Client: The target is a MurR/RpiR family transcriptional regulator from Shinella: MEQPRDLAALKSAIASRLIALSDHHHRIARVAFERPEVIAFGTASSVAALFAVSPSTVIRLTKALGFVRFRDFRTLFREHLRRAAAGRRAIL

The starting nanobody, numbered sequentially along the chain, is: QVQLVESGGGLVQAGDSLRLSCAASGRSSDLPFAGWFRQAPGKERERVASIRLRRGKIDYADSVKGRFTISRDNAKRTLYLQMNTLKPEDTAVYYCAALSENFRLYWGQGTQVTVSS

The two are predicted to dock like this:
């Protein structure tokens, strides 16, 4: 059973507009992919403050991307960072 | 593993209609995000229409608004694209795509649509 959610596939789906986002949501998502620590170590409130939007806007983005809760969205980014760190240790 | 298979393409005259189908087969996760894309010769692939299962939110490319309608039959696990008032610039290979709940991205093999003037 394949469990790790693939951040690259999500990024591709947003970039191709398979997932249609509002301008606000697209801006937040773009920064989240460029700086995943913003989500991984954040809260709906801290992310909302960074983008000068309401926390409910961040929650709506979370749901628009198919997550039930912000913590599930955050977990995707924490796992991404963890794998990136492991990849740096494994010299190819 | 999910397979997507498009059908319904062909050669038509400007002003005609076509309906494309995309059937999903295989063991399924839900496919909460699905859509149609097209690629004309020498151009990048572009989104034509997308649909979100739970919210029913639909989005169209500006070039097809009012002419194309995306729809879904959950019982048949089939995505449709109704294309009305076809124009020569709609000529392309049309692909369906879907993203699973586990963020696996699937693409069909494509079906050719050719619109002659």
């Amino acid at each position: 059973m394949e469990q790790p959610r693939d951040l690259a596939a999500l990024k591709s789906a947003i970039a191709s507009r398979l997932i249609a986002l509002s301008d606000h949501h697209h801006r937040i998502a773009r920064v989240a992919f460029e700086r995943p620590e913003v989500i991984a170590f954040g809260t709906a409130s801290s992310v909302a403050a960074l983008f000068a939007v309401s926390p409910s806007t961040v929650i709506r983005l979370t749901k628009a991307l198919g997550f039930v809760r912000f913590r599930d969205f955050r977990t995707l980014f924490r796992e991404h960072l963890r794998r990136a760190a492991a990849g740096r240790r494994a010299i190819l | 593993q999910v397979q997507l298979v498009e059908s319904g393409g062909g050669l038509v005259q400007a002003g005609d209609s076509l309906r494309l189908s995309c059937a999903a087969s295989g063991r399924s996760s839900d496919l909460p995000f699905a859509g149609w894309f097209r690629q004309a010769p020498g151009k990048e692939r572009e989104r034509v229409a997308s649909i979100r299962l739970r919210r029913g939110k639909i989005d169209y490319a500006d070039s097809v608004k009012g002419r194309f309608t995306i729809s879904r039959d959950n019982a048949k696990r089939t995505l449709y694209l109704q294309m009305n008032t076809l124009k020569p610039e709609d000529t392309a290979v049309y692909y369906c795509a879907a993203l699973s709940e586990n963020f696996r991205l699937y693409w069909g093999q494509g079906t050719q649509v050719t619109v002659s003037s």

Consultant: All structures and binding outcomes here are predicted, not measured.

Client: The first step puts methionine in place of both Ala97 and Ala98 in the nanobody's CDR3. What happens?

Consultant: Predicted binding is sharply reduced. Both alanines sit at the edge of the target's Leu18, and with methionines no reliable complex emerges. Crowding is a plausible cause. The starting design remains the parent sequence.

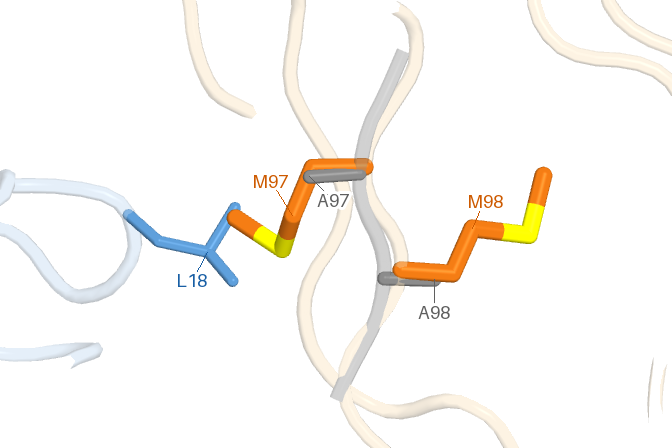
Methionines at 97 and 98 near target Leu18, overlaid on the earlier pose, with old side chains gray, new ones orange and target residues blue. In every panel, a dashed line is a polar contact in that particular model; the description keeps to bonds found in a majority of the models.

Client: What about serine in place of both Asn102 and Leu105?

Consultant: Predicted binding is unchanged. These CDR3 residues only brush the target beforehand. Ser102 adds a hydrogen bond to the target's Glu2, while Ser105 stays peripheral, and neither is kept.

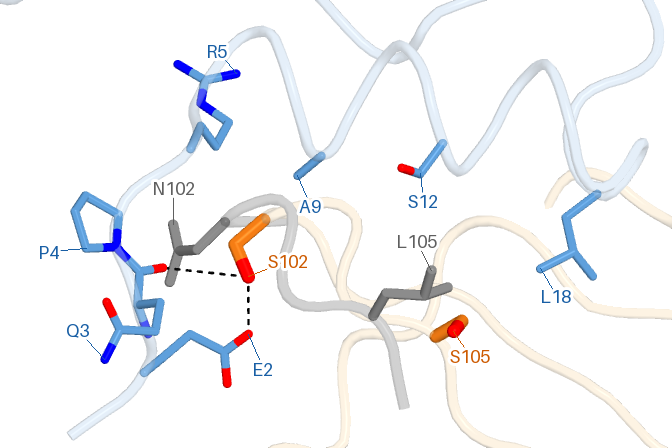
Serines at 102 and 105, with target Glu2, Arg5 and Leu18.

Client: And asparagine in place of Arg52, in CDR2?

Consultant: Predicted affinity is higher, and this becomes the parent sequence. Arg52 hydrogen-bonds to the backbone of the target's Lys63 and Ala64, which asparagine merely grazes. However, the binder's Leu99 gains contact with target Leu18 and Ile19, and its Phe103 with Ala9. The shorter side chain may let the nanobody settle better.

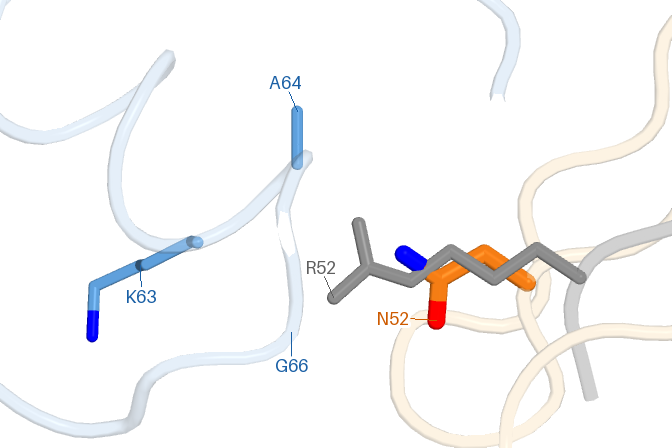
Asparagine in place of Arg52, beside target Lys63, Ala64 and Gly66.

Client: In CDR1, histidine in place of Arg27 and serine in place of Phe33?

Consultant: Predicted affinity holds level, so the parent sequence stays. Neither residue at 27 has a lasting contact. Serine gives up most of Phe33's packing against the target's Leu18, Ile19 and Ala64 to Gly66, but new CDR3 contacts with target Glu2 and Leu65 may compensate.

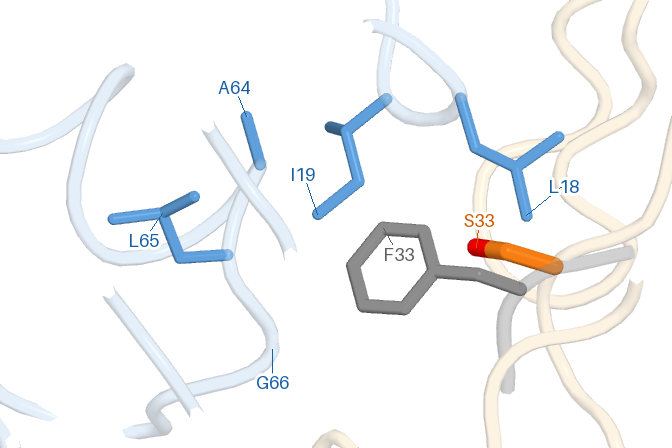
Serine in place of Phe33, with target Leu18, Ile19 and Leu65.

Client: Glutamate in place of Gly35, with glycine in place of Asn102?

Consultant: This variant is far less likely to bind, by the model, and has no dependable pose. Glutamate puts bulk and charge near the target's hydrophobic Leu18. Glycine removes a side chain from the spot where Asn102 meets target Gln3, Pro4 and Arg5. Either could be responsible, and both are dropped.

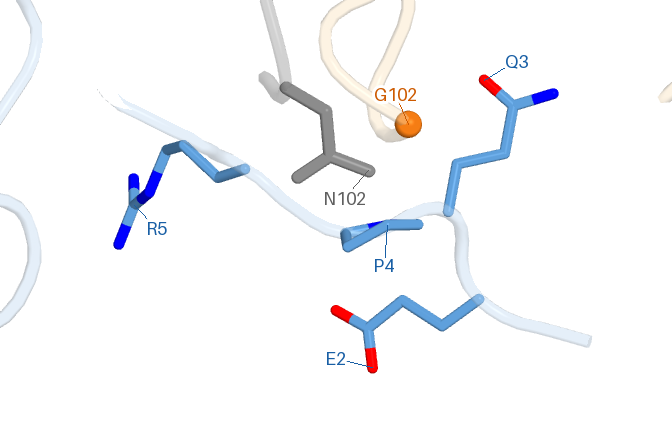
Glycine in place of Asn102, overlaid on the earlier pose near target Glu2 to Arg5.

Client: How about arginine in place of Asn102 and leucine in place of Phe103?

Consultant: Predicted binding is improved, and both mutations carry forward. Arg102 keeps the hydrogen bond to the target's Gln3 backbone and adds a salt bridge to Glu2. Leu103 retains phenylalanine's contacts with target Arg5 and Leu10, trading Ala9, Ala13 and Phe67 for Asp6 and Leu76. Charge pairing and a different hydrophobic fit could both contribute.

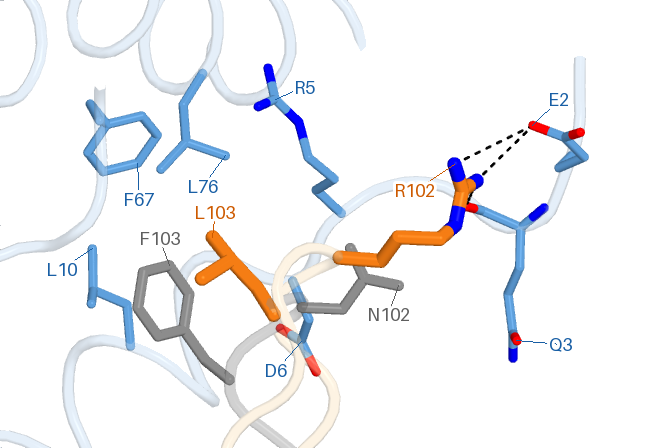
Arg102 and Leu103, with target Glu2, Gln3, Arg5, Leu10 and Leu76.

Client: Methionine in place of Ala34?

Consultant: There is no real change in predicted binding. Either CDR1 side chain only skims the target's Leu18, and the parent sequence keeps alanine.

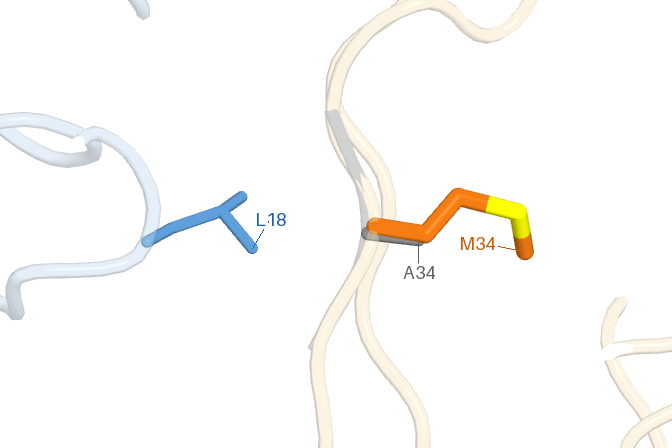
Methionine in place of Ala34, near target Leu18.

Client: Suppose we put tyrosine in place of Phe33, serine in place of Arg104 and lysine in place of Leu105?

Consultant: Predicted affinity is much lower, so all are discarded. Tyr33 exchanges packing against the target's Leu65 and Gly66 for backbone hydrogen bonds there and at Ala64. Ser104 loses arginine's contact with target Gln3, while Lys105 hydrogen-bonds to Ser12. The new bonds may not repay the cost of burying polar groups, though no mutation is isolated.

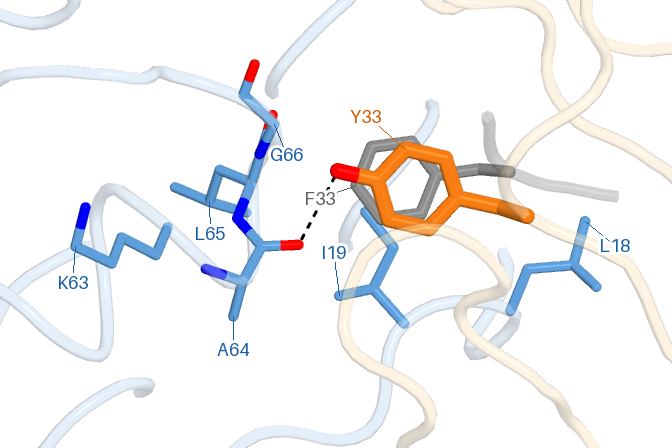
Tyrosine in place of Phe33, with target Ile19, Ala64, Leu65 and Gly66.

Client: Alanine in place of Glu101?

Consultant: Predicted binding stays the same. Neither residue at this CDR3 position engages the target steadily, and the mutation is left out.

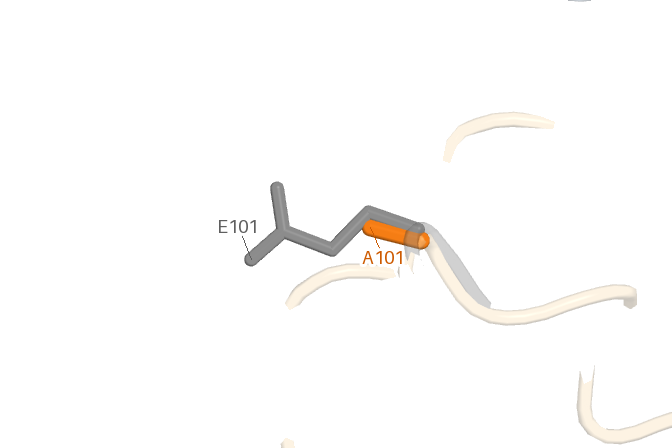
Alanine in place of Glu101, with no target residue close enough to draw.

Client: What comes of leucine in place of Asn52 and lysine in place of Ala98?

Consultant: By the model, it is much less likely to bind, and the parent sequence stands. Position 52 still only grazes the target around Ala64, as 98 does at Leu18, so the contacts don't explain the loss. Lysine's charge in a hydrophobic setting is one possibility.

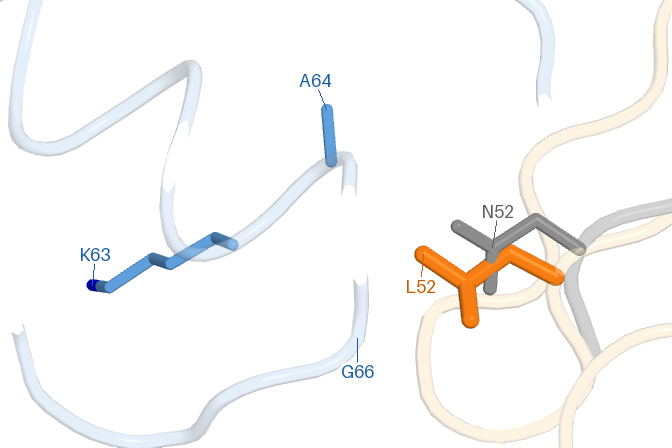
Leucine in place of Asn52, near target Lys63, Ala64 and Gly66.

Client: Methionine in place of Ala34 again, with glutamine in place of Arg104?

Consultant: Predicted affinity is about equal, and neither is adopted. Met34 remains marginal. Gln104 swaps contact with the target's Gln3 for a hydrogen bond to the Pro4 backbone, while the binder's Arg102 loses its bond to Gln3, perhaps an even trade.

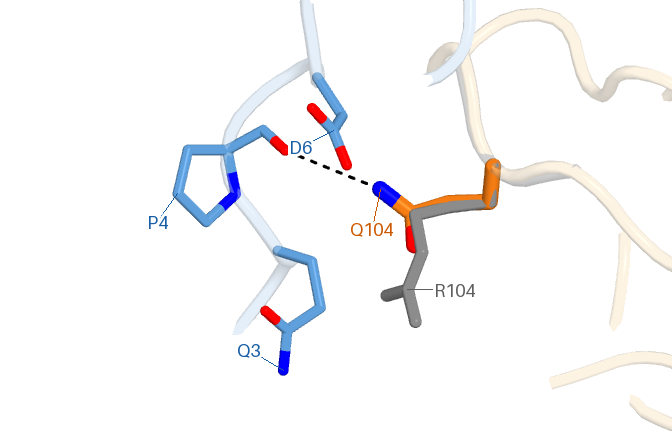
Glutamine in place of Arg104, with target Gln3, Pro4 and Asp6.

Client: Tyrosine in place of Phe33, with arginine in place of Leu99?

Consultant: Predicted binding is greatly reduced, with no trustworthy pose, and both are dropped. Leu99 normally rests against the target's Ala9, and Phe33 against Ile19, Leu65 and Gly66. This largely nonpolar surface probably suits a charge or hydroxyl poorly.

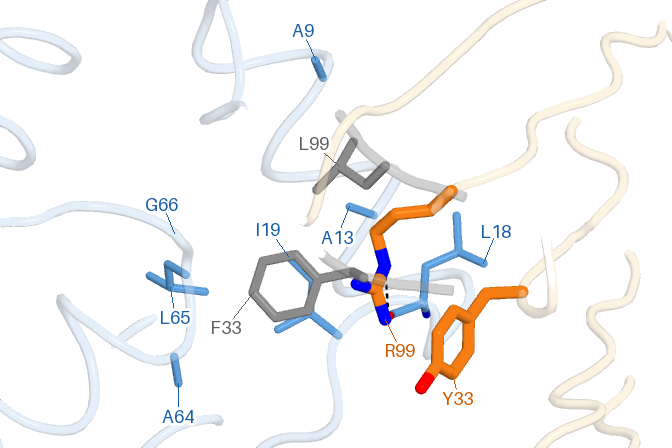
Arg99 and Tyr33, with target Ala9, Leu18, Ile19 and Leu65.

Client: In CDR1, threonine in place of Ser29, arginine in place of Asp30 and asparagine in place of Pro32?

Consultant: The design is more likely to bind, by the model, and becomes the parent sequence. None of the old residues has a steady contact, and of the new ones only Asn32 brushes the target, at Gly66. The binder's Phe33 gains contact with target Leu18, so a shift in loop shape may be helping.

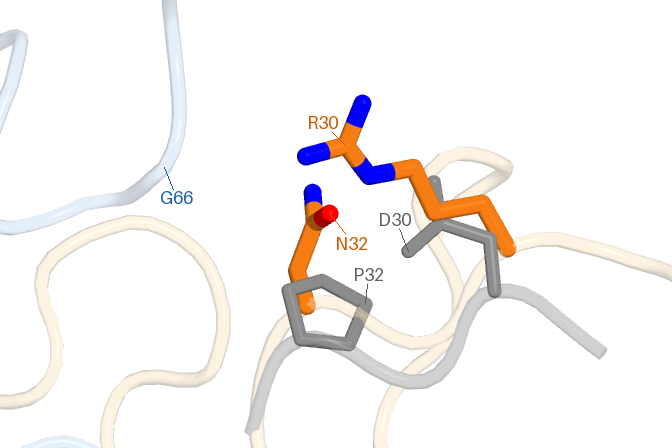
Asparagine in place of Pro32 and arginine in place of Asp30, with target Gly66.

Client: Valine in place of Ala98?

Consultant: Predicted binding is unaffected. Valine, like alanine, hardly reaches the target's Leu18. A modest nonpolar increase seems tolerated, but it isn't kept.

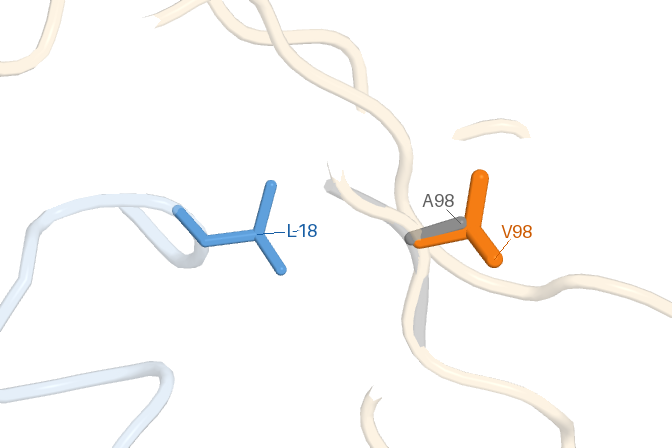
Valine in place of Ala98, near target Leu18.

Client: And tryptophan in place of Leu99?

Consultant: Predicted affinity is far lower, so leucine stays. Tryptophan extends the contact from the target's Ala9 to Leu10, Ala13 and Ile19, but the binder's Arg102 loses its hold on target Gln3 and Arg5. The large ring may push CDR3 out of position.

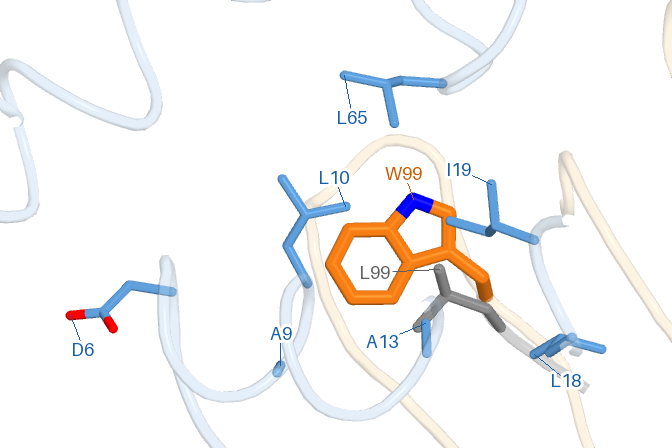
Tryptophan in place of Leu99, with target Ala9, Leu10, Ala13 and Ile19.

Client: Glycine in place of Arg27, aspartate in place of Asn32 and proline in place of Arg55?

Consultant: Predicted binding falls steeply, no credible complex forms, and all are dropped. In the parent sequence, Arg27 forms a salt bridge with the target's Glu2, Asn32 lies near Gly66, and Arg55 leans on Lys63. Glycine and proline could also reshape their loops, so the cause is unresolved.

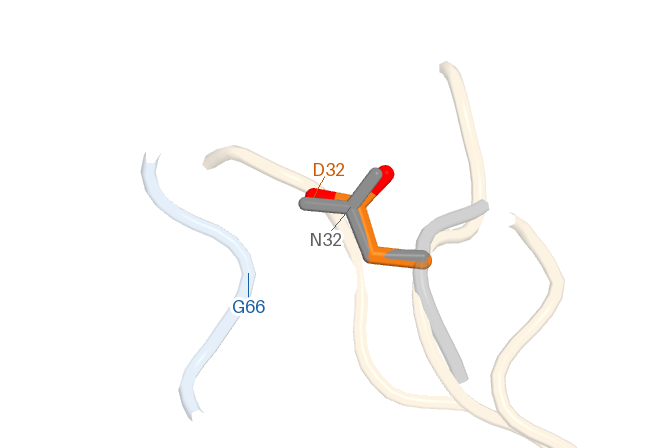
Aspartate in place of Asn32, overlaid on the earlier pose near target Gly66.

Client: Serine in place of Asn52?

Consultant: Predicted affinity is essentially unchanged. Serine loses asparagine's faint contact with the target's Lys63 and Ala64, suggesting that this position needs no direct interaction. Asparagine is retained.

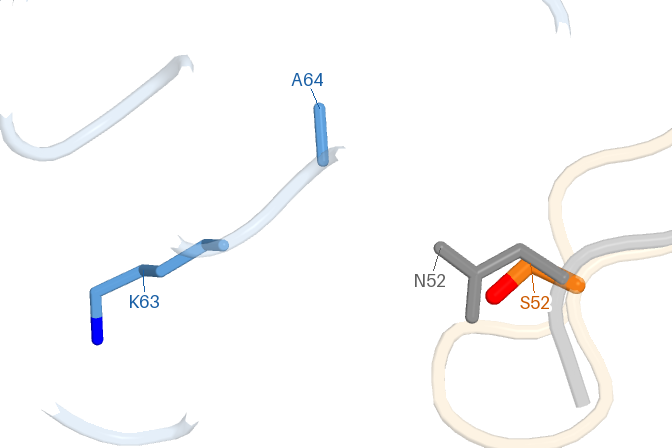
Serine in place of Asn52, near target Lys63 and Ala64.

Client: Threonine in place of Arg55, arginine in place of Glu101 and phenylalanine in place of Arg102?

Consultant: Predicted binding is reduced, and the parent sequence stays. None of the new residues contacts the target steadily. Position 55 leaves target Lys63, 102 loses the Glu2 salt bridge and Gln3 hydrogen bond, and the binder's Arg104 loses its backbone bonds to Gln3 and Pro4. A looser grip on the target's N-terminus is a likely contributor.

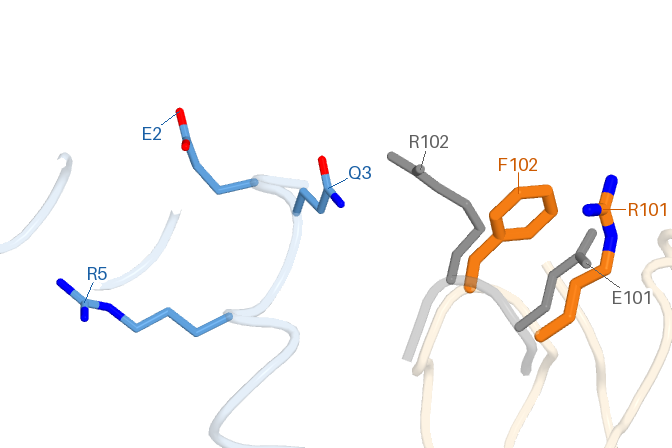
Phenylalanine in place of Arg102 and arginine in place of Glu101, with target Glu2, Gln3 and Arg5.

Client: Aspartate in place of Arg27?

Consultant: The model finds it about as likely to bind, and it isn't adopted. The salt bridge from 27 to the target's Glu2 disappears, so that pairing appears dispensable.

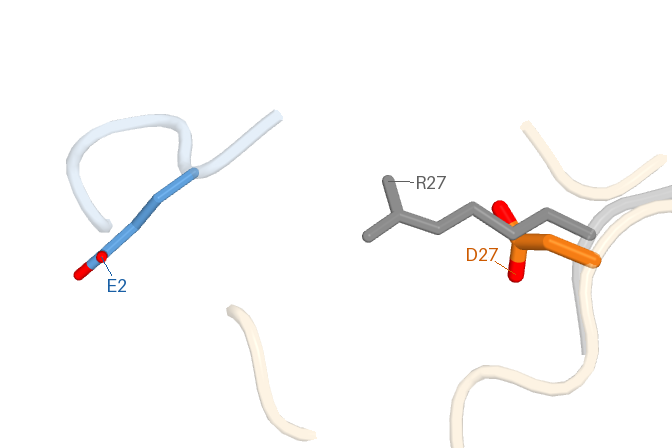
Aspartate in place of Arg27, with target Glu2.

Client: Which design is best overall?

Consultant: The one carrying Thr29, Arg30, Asn32, Asn52, Arg102 and Leu103. Its predicted binding is greatly improved over the start, with a confidently modelled interface: QVQLVESGGGLVQAGDSLRLSCAASGRSTRLNFAGWFRQAPGKERERVASINLRRGKIDYADSVKGRFTISRDNAKRTLYLQMNTLKPEDTAVYYCAALSERLRLYWGQGTQVTVSS

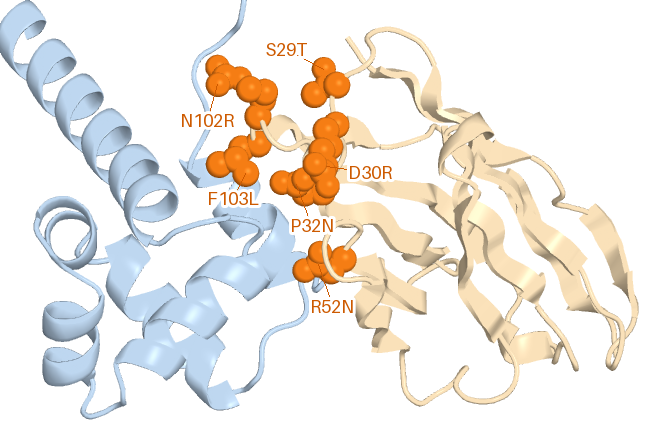
The final complex, with the target pale blue, the binder pale orange and side chains that differ from the start as orange spheres.

Client: What does this target want from a binder?

Consultant: The predictions favor hydrophobic packing alongside a polar grip on the target's N-terminus. The binder's Phe33 and framework Phe37 cover the region around target Leu18, although serine at 33 is tolerated in one variant. Leucines at 99 and 103 suit target Ala9, Leu10 and Leu76. Arg102 and Arg104 bond to target Glu2 through Pro4, with glutamine also acceptable at 104. Small polar residues suit binder position 52, and small nonpolar ones suit 98.

The predictions argue most clearly against tryptophan at 99. They also discourage long or charged side chains at 35 and 97 to 99, and tyrosine at 33, though that evidence comes from combined mutations. Extra contacts alone do not ensure higher predicted affinity.